The target was 14 kDa phosphohistidine phosphatase-like isoform X1 from Vespidae.

Target sequence: MILKVSKCIFQLYVNRPLQLSVPINSQWFSTKMSKYLSEVPEVDIDGKGVFKYMLLNIHDKATDDYKPVVRGYLSAAWHDDVFEQTKEQVKKYSDLEVKSLGGGRIQHDPEIKSIRVYGYSQGYGQADHSLAVDLLKTKYPDYDITWTNDGY

Starting minibinder sequence: VRELNPEDVEMFFEDMGLDIDAALAEVGVSEEDLSPANAERLLLAAERQQTSPRKRERIRAYIDQYEAQ

Folding the sequences together gives this model.
């Protein structure tokens, strides 16, 4: 049941038929806010190794726009460390807020161009790994990227 | 009803960056004596001690997950 709820929430944020495009009378503000979200990378993961990752939704409170992102770092001892590092990355954009979509682990093997996404966060729950893979493919289009809900 | 596994609760504290020693002190239980019954009390103590609304919400959800089973 946990993944079903997270997937529904993600679908609402990602698949809205018209992105929360601005009302006619606030078009200028939408341009600025989409610029801020566009400066946040969809994918930022360490270049090699096995590390904890989170699927996160960056929320622009001023436009009510969302951007799902993948973050994962060898320096993160716990999934909360990944969350906190992401908050730090975006805090210079005062209206951006980080929300969790769950976590897991990434194995990044650049020598064979392979990424495996698996497991879960004991603290934040299991991410929808298929969505994380879709995002990873935008940065690593020539990689073999796979996922499983198994493991830790 | 699935019982709280003390080992899983300890991992939850670590993964969320929660202060397990402060929670243990509040409930008056040593880590060696954790049981499913006092593991719930540990989580409730953590919820009371936590100033972050995000972390309080996650702790509550974790507790509710096991109570709803």
């Amino acid at each position: 049941m946990i993944l079903k709820v997270s997937k529904c929430i993600f679908q609402l944020y990602v698949n809205r038929p018209l992105q929360l495009s601005v009302p006619i009378n606030s078009q200028w503000f939408s341009t600025k806010m989409s610029k801020y979200l566009s400066e946040v990378p969809e994918v930022d993961i360490d270049g090699k190794g096995v590390f904890k990752y989170m699927l996160l939704n960056i929320h622009d409170k001023a436009t009510d726009d969302y951007k799902p992102v993948v973050r994962g770092y060898l320096s993160a001892a716990w999934h909360d460390d990944v969350f906190e590092q992401t908050k730090e990355q975006v805090k210079k954009y005062s209206d951006l807020e980080v929300k969790s979509l769950g976590g897991g682990r990434i194995q990044h093997d650049p020598e064979i161009k392979s990424i495996r996404v698996y497991g879960y966060s004991q603290g934040y729950g299991q991410a929808d790994h298929s969505l994380a893979v879709d995002l990873l493919k935008t940065k690593y289009p020539d990689y073999d990227i796979t996922w499983t809900n198994d493991g830790y | 009803v699935r019982e709280l596994n003390p080992e899983d609760v300890e991992m939850f504290f670590e993964d969320m960056g929660l202060d397990i020693d402060a929670a243990l002190a509040e409930v008056g239980v040593s880590e060696e004596d954790l049981s499913p019954a006092n593991a719930e009390r540990l989580l409730l103590a953590a919820e009371r001690q936590q100033t972050s609304p995000r972390k309080r919400e996650r702790i509550r959800a974790y507790i509710d997950q096991y109570e709803a089973q």

All structures and effects described here came from a structure prediction model, and real binding may differ.

With R54->F, the predicted hold of the binder on the target was essentially unchanged. In helix 4 of the binder, R54 had formed salt bridges with target D80 and E84, hydrogen-bonded to Y124 and rested against F83, but it also lay near the like charge of K87. The phenylalanine instead leaned on target S100 and Y124, while binder D15 gained contact with target W78. New packing and relief from repulsion may have offset the lost polar bonds. The starting design remained the current lead.

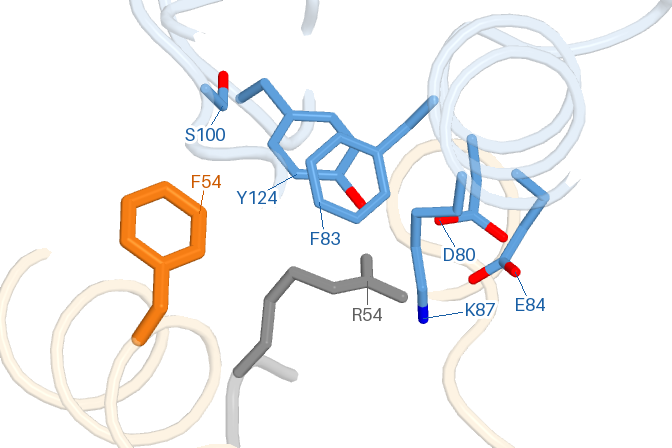
R54->F beside target D80, F83, E84, K87, S100 and Y124, with the old side chain in gray, the new one in orange and target residues in blue. Here and below, any dashes link polar atoms that lie close in one sampled model; the description keeps to bonds found in a majority of the models.

Under D8->Q + E14->I + D15->W + M16->L, predicted affinity went down sharply. All four changes fell in binder helix 1, where the backbone of D8 had bonded to target Q122, E14 had lain against W78, and M16 had covered G123 and Y124. Binder D15 had hydrogen-bonded to the side chains of target H79 and S121 and the backbone of H79, Q122 and G123. Tryptophan seemed ill suited to that polar site, but the variant could not be placed reliably and no single change could be blamed.

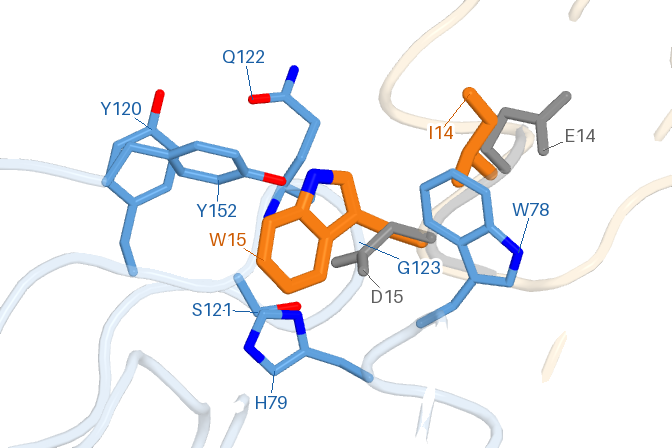
D15->W and E14->I, overlaid on the earlier pose, near target W78, H79, S121, Q122 and G123.

The predicted effect of D15->N on binding was strongly negative, and no dependable complex emerged. Asparagine nearly matches aspartate in size, but it lacks the charge and replaces an accepting oxygen with a donating amide group. The target's backbone NH groups around H79, Q122 and G123 probably required a carboxylate, as would be plausible in a site adapted to phosphate.

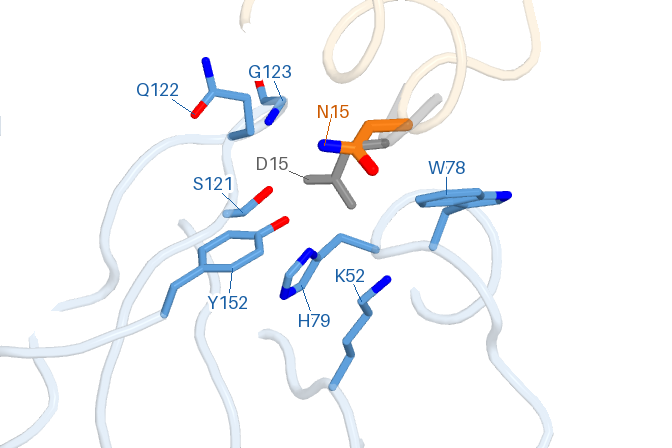
D15->N, overlaid on the earlier pose, among target K52, H79, S121, Q122 and G123.

The variant D8->N + M11->V + D15->N + R58->Q was predicted to be highly unfavorable for binding. In the current lead, binder M11 lay against target Q122 and Y152, and binder R58 stretched over G123 and Y124 while bonding to the G123 backbone. Both replacements were shorter, but their contacts could not be judged because the binding mode became uncertain. D15->N had been enough for such a loss on its own.

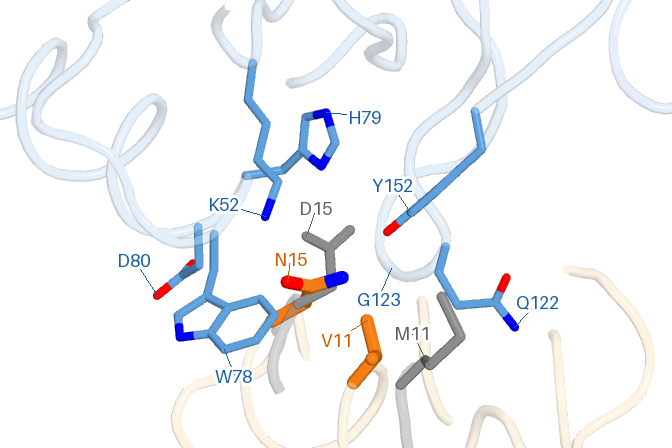
D15->N and M11->V, overlaid on the earlier pose, near target H79, Q122, G123 and Y152.

With E14->D + D15->G + Y62->R + Q65->H, the modelled hold loosened greatly, leaving no trustworthy placement. Glycine removed the side chain at binder position 15 and could also have destabilized the helix, and a new aspartate next door evidently did not rescue the variant. The hydrogen bond from binder Y62 to target Q122 was also at stake, whereas binder Q65 had no lasting contact to lose.

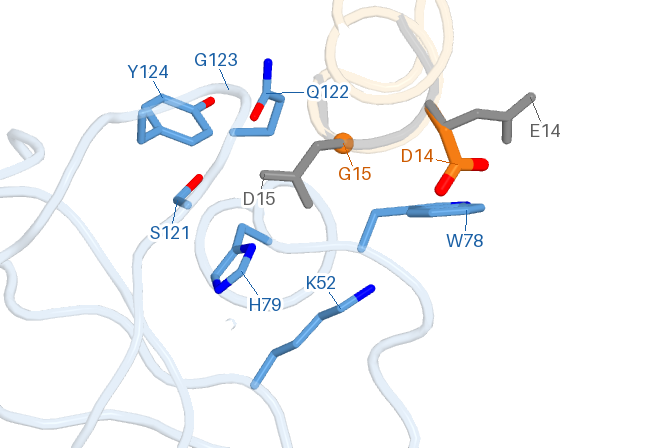
D15->G and E14->D, overlaid on the earlier pose, near target W78, H79, S121 and G123.

Under Q65->R, computed affinity held about steady. Neither residue at this helix 4 position engaged the target consistently, so the added charge apparently found no partner. Binder R58 lost its packing against target G123 at no evident cost, and the change was not retained.

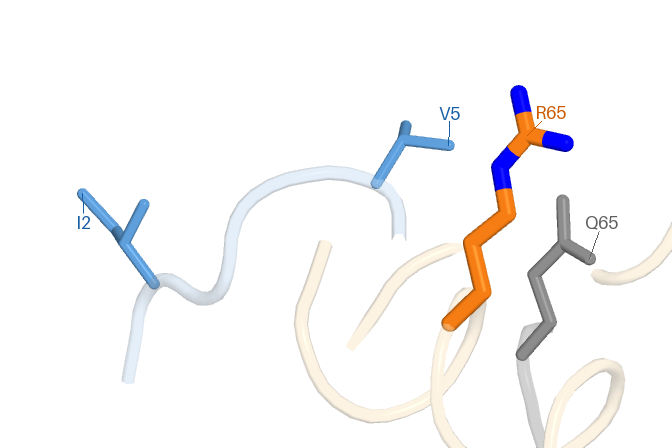
Q65->R with target I2 and V5.

The expected effect of M11->T on binding was negative, and the position of the binder became uncertain. Methionine had extended from helix 1 to target Q122 and Y152. Threonine, being short and branched close to the backbone, probably could not span that distance, and it is also less favorable in a helix.

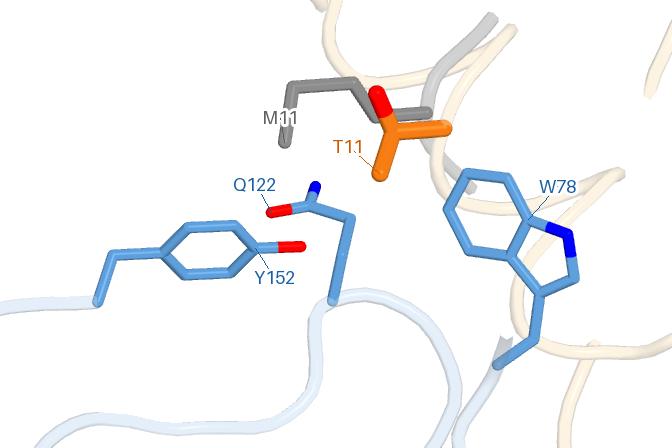
M11->T near target W78, Q122 and Y152.

The combination F12->Q + D15->S + M16->Y + R58->Y was computed to be very unfavorable for binding. Binder F12, M16 and R58 had together covered the target loop from Q122 to Y124, and serine at position 15 offered only a short, neutral hydroxyl in place of the carboxylate. Both the polar anchor and its surroundings were thus altered, and without a credible complex their contributions could not be separated.

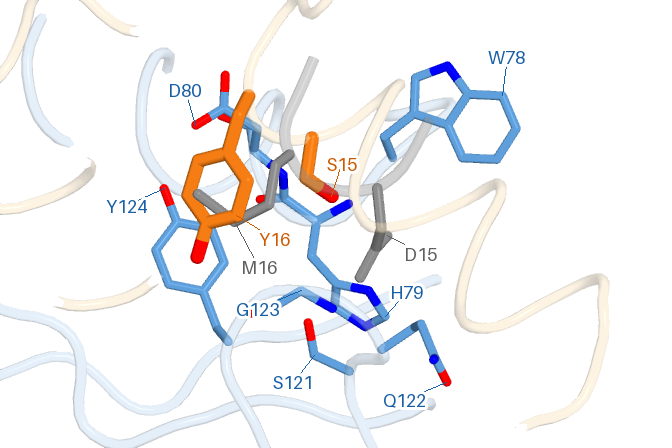
D15->S and M16->Y, overlaid on the earlier pose, near target H79, S121, Q122, G123 and Y124.

With E7->D + E14->K + R54->K + K55->T, the predicted hold loosened severely, although binder D15 was untouched. Binder E7 had made no steady contact, but threonine could not reproduce the salt bridge from binder K55 to target D80. Lysine at position 54 kept a positive charge, potentially still near target K87, with less hydrogen-bonding capacity than arginine. Weaker attachment of helix 4 was one possible cause, though no reliable geometry was available to confirm it.

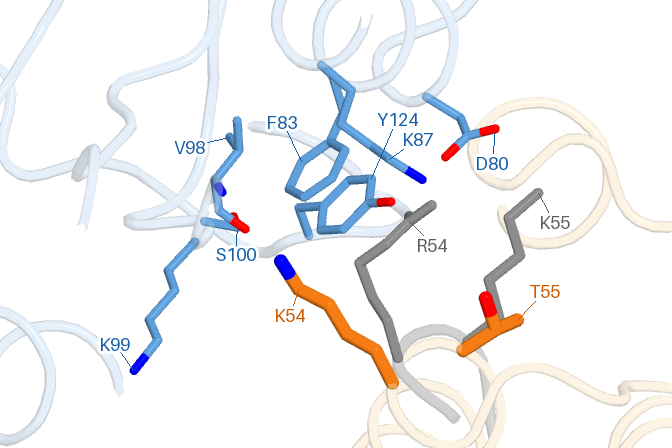
R54->K and K55->T, overlaid on the earlier pose, near target D80, F83, K87 and Y124.

Under R54->Q, predicted affinity went up substantially. Glutamine gave up the salt bridges to target D80 and E84 and the bond to Y124, but it kept contact with F83, touched K99 and hydrogen-bonded to the backbone of V98 and S100 in a target strand. Binder D15 again gained contact with target W78. Phenylalanine had also removed the charge near target K87 and brought that W78 contact, without benefit, so the gain more likely came from the amide, which can both donate to and accept from a strand edge. This variant became the current lead.

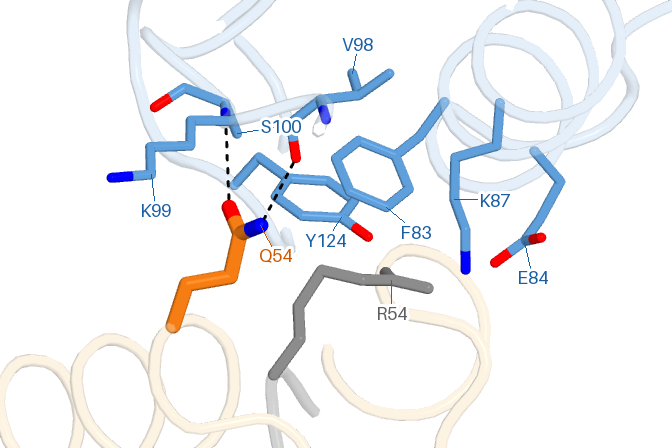
R54->Q with target F83, E84, K87, V98, K99 and S100.

The modelled effect of D8->T + M11->R + D15->N + Y62->F on binding was strongly negative, with no well-defined complex. Binder Y62 only grazed target Q122 in the current lead, so its hydroxyl was probably a minor loss. The changes at binder positions 8 and 11 also faced target Q122, but any influence they had was obscured by the removal of the D15 carboxylate.

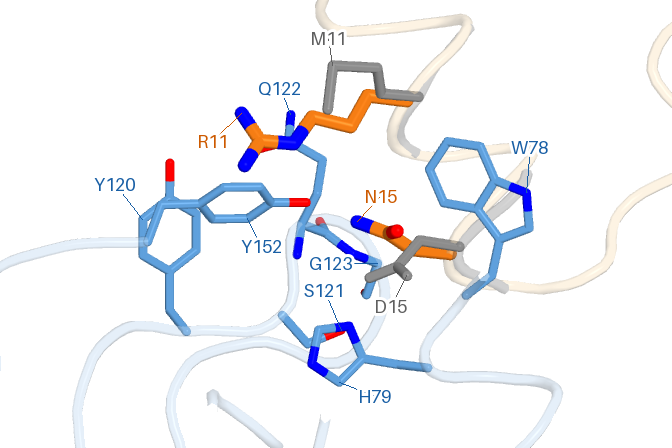
D15->N and M11->R, overlaid on the earlier pose, near target H79, S121, Q122 and Y152.

A61->Q was predicted to be roughly neutral for binding. The alanine in binder helix 4 had no persistent contact with the target, and the longer glutamine found none either. The current lead was kept.

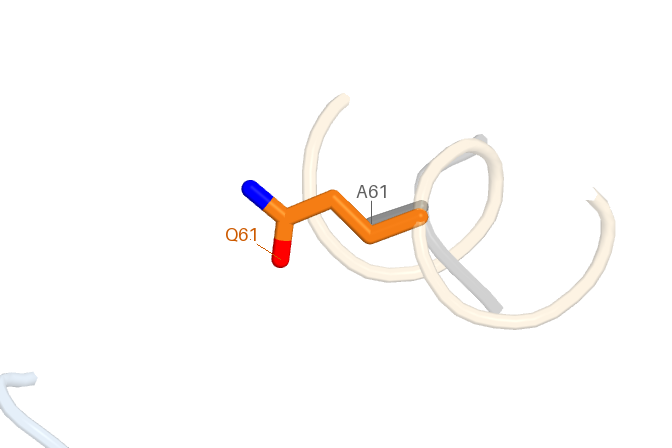
A61->Q, with no target residue close enough to be drawn.

With F12->H, the hold on the target was expected to loosen markedly, and the binder could no longer be positioned with confidence. Its phenyl ring had lain against target Q122 and G123, where the absence of a glycine side chain allows close approach to the backbone. Histidine is also flat, but smaller and more polar, which suggested that the site needed a broad nonpolar face.

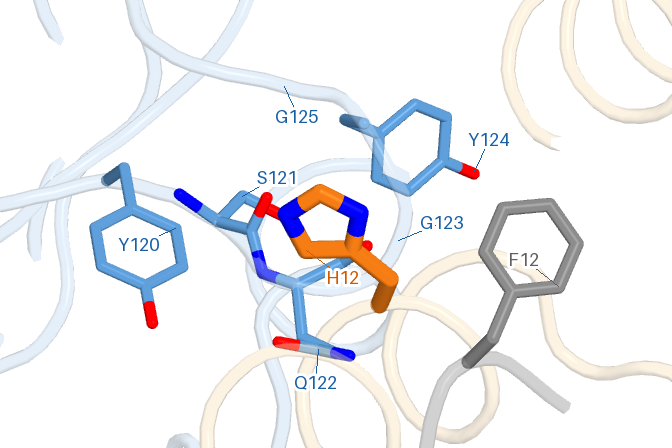
F12->H, overlaid on the earlier pose, beside target S121, Q122, G123 and Y124.

Under D15->R, modelled affinity went down steeply, and no convincing arrangement remained. The change put a long, positive hydrogen-bond donor where a compact, negative acceptor had fitted among target H79, S121, Q122 and G123. Both size and charge were probably mismatched.

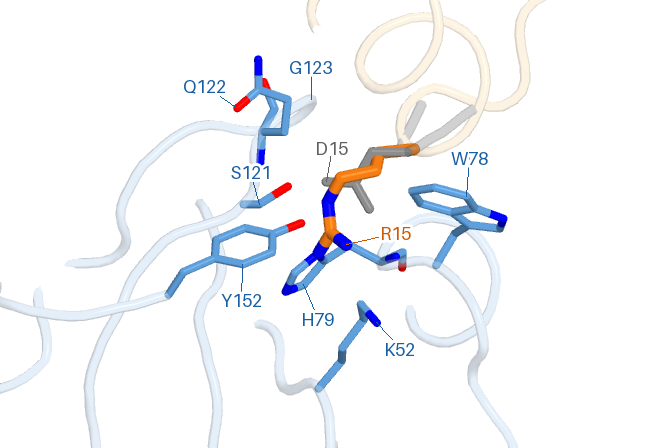
D15->R, overlaid on the earlier pose, among target K52, H79, S121, Q122 and G123.

The computed effect of D15->N, now made alone in the current lead, was again strongly negative. The complex was poorly defined even with binder Q54 available to bond to the target strand. That attachment apparently could not replace the carboxylate's network around target H79 and S121.

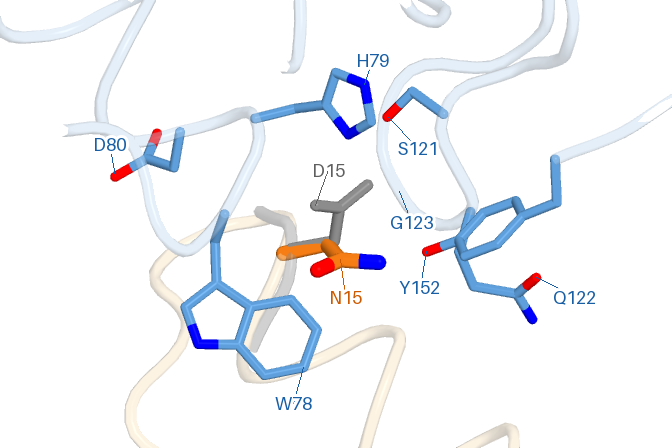
D15->N, overlaid on the earlier pose, near target W78, H79, D80, S121 and G123.

The variant E10->I + M11->E + E14->K + I20->L was predicted to be favorable for binding. Binder E11 preserved the contact of methionine with target Q122 and formed a hydrogen bond to Y152, consistent with a need for reach at this position. Binder K14 lay against target W78 as glutamate had, and a lysine can pair favorably with an aromatic ring. Binder positions 10 and 20 stayed clear of the target, and D15 lost its packing against target Q122 while keeping its hydrogen bonds. No change could be credited individually, and all four were carried into the current lead.

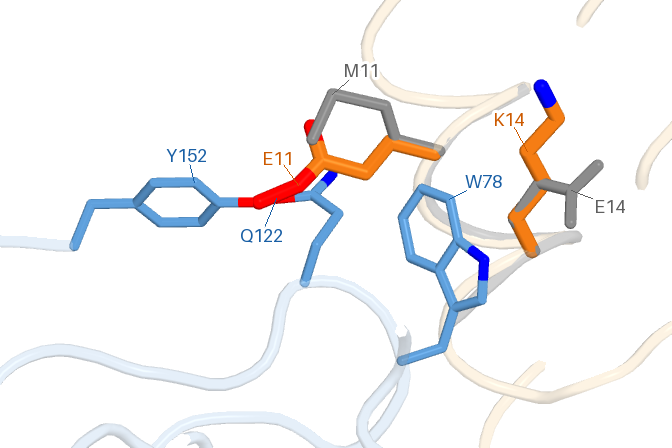
M11->E and E14->K with target W78, Q122 and Y152.

With E11->S + F12->W + Q54->F + Y62->W, the predicted hold loosened considerably. Binder S11 lost the bond to target Y152 and only brushed W78 and Q122, while binder W12 met Q122 but not G123. Binder F54 exchanged the strand hydrogen bonds and F83 contact for packing against target Y124, and binder W62 made only a glancing contact in place of the bond to Q122. Binder D8 also lost its bond to target Q122, and binder D15 and R58 their packing against G123. The larger rings may have disturbed the fit around this loop.

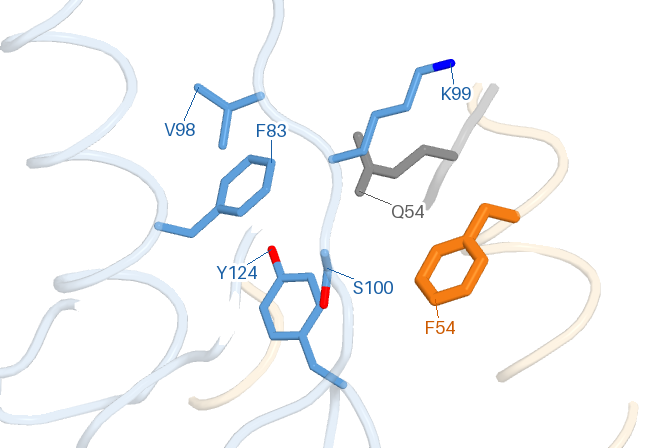
Q54->F with target F83, V98, K99, S100 and Y124.

Under F12->I, expected affinity went down. Isoleucine still reached target Q122 but left G123, and binder D8 lost its backbone bond to Q122. Binder Q54 lost its contact with target F83 and its bond to V98. New packing of binder E11, Q54 and K55 against target W78, S100 and Y124, respectively, did not compensate. Nonpolar character alone therefore seemed insufficient without the flat ring.

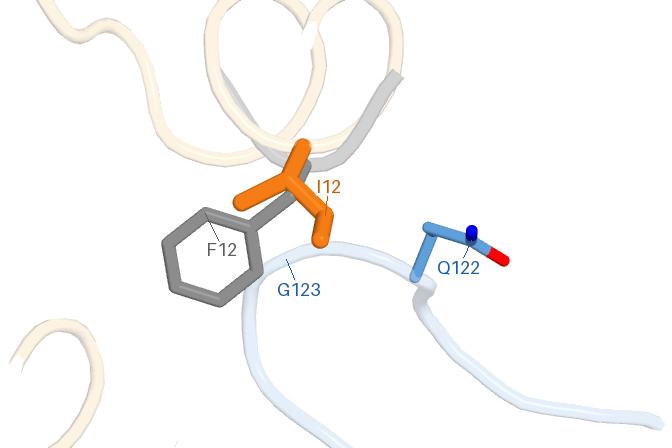
F12->I beside target Q122 and G123.

The predicted effect of L20->I + N38->E + Q54->A + A68->L on binding was negative. Alanine at binder position 54 could reach neither target F83 nor the backbone of V98 and S100. Binder R58 also lost its packing against target G123, while binder E11 gained packing against Y152. Because the other changed positions had no steady target contact, the loss of Q54 was the likeliest cause, although it was not isolated.

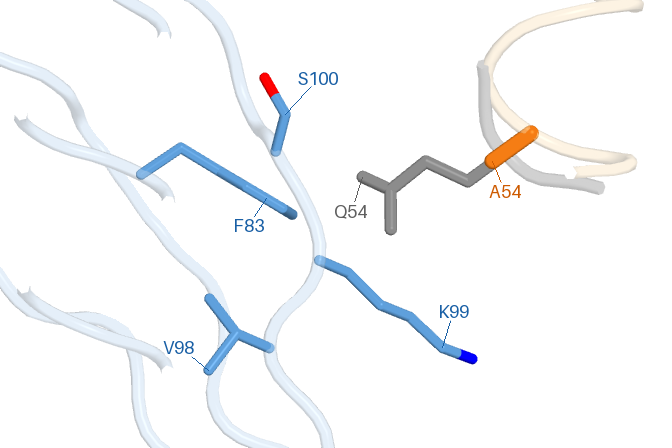
Q54->A with target F83, V98, K99 and S100.

The best design overall carried E10->I + M11->E + E14->K + I20->L + R54->Q. Its interface was modelled with confidence, and it was predicted to bind far better than the starting design.

Final sequence: VRELNPEDVIEFFKDMGLDLDAALAEVGVSEEDLSPANAERLLLAAERQQTSPQKRERIRAYIDQYEAQ

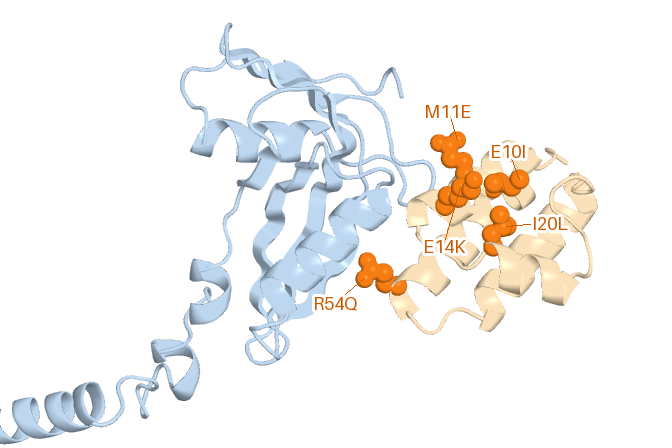
The final complex, with the target in pale blue, the binder in pale orange and side chains that differ from the start as orange spheres.

The predictions favored, above all, an aspartate at binder position 15, bonded among target H79, S121, Q122 and G123. They also favored phenylalanine at binder position 12 against target Q122 and G123, glutamine at 54 against the backbone of V98 and S100, and a long side chain at 11, such as glutamate, reaching Q122 and Y152. Supporting contacts, none tested alone, came from binder K14 on target W78, M16 and R58 on G123 and Y124, K55 paired with D80 and E84, and D8 and Y62 bonded to Q122. The predictions argued against neutralizing or reversing the charge at binder position 15, placing a polar ring or branched chain at 12, and using short side chains at 11 or, less certainly, 54. The changes tried alone at 61 and 65 offered no predicted gain.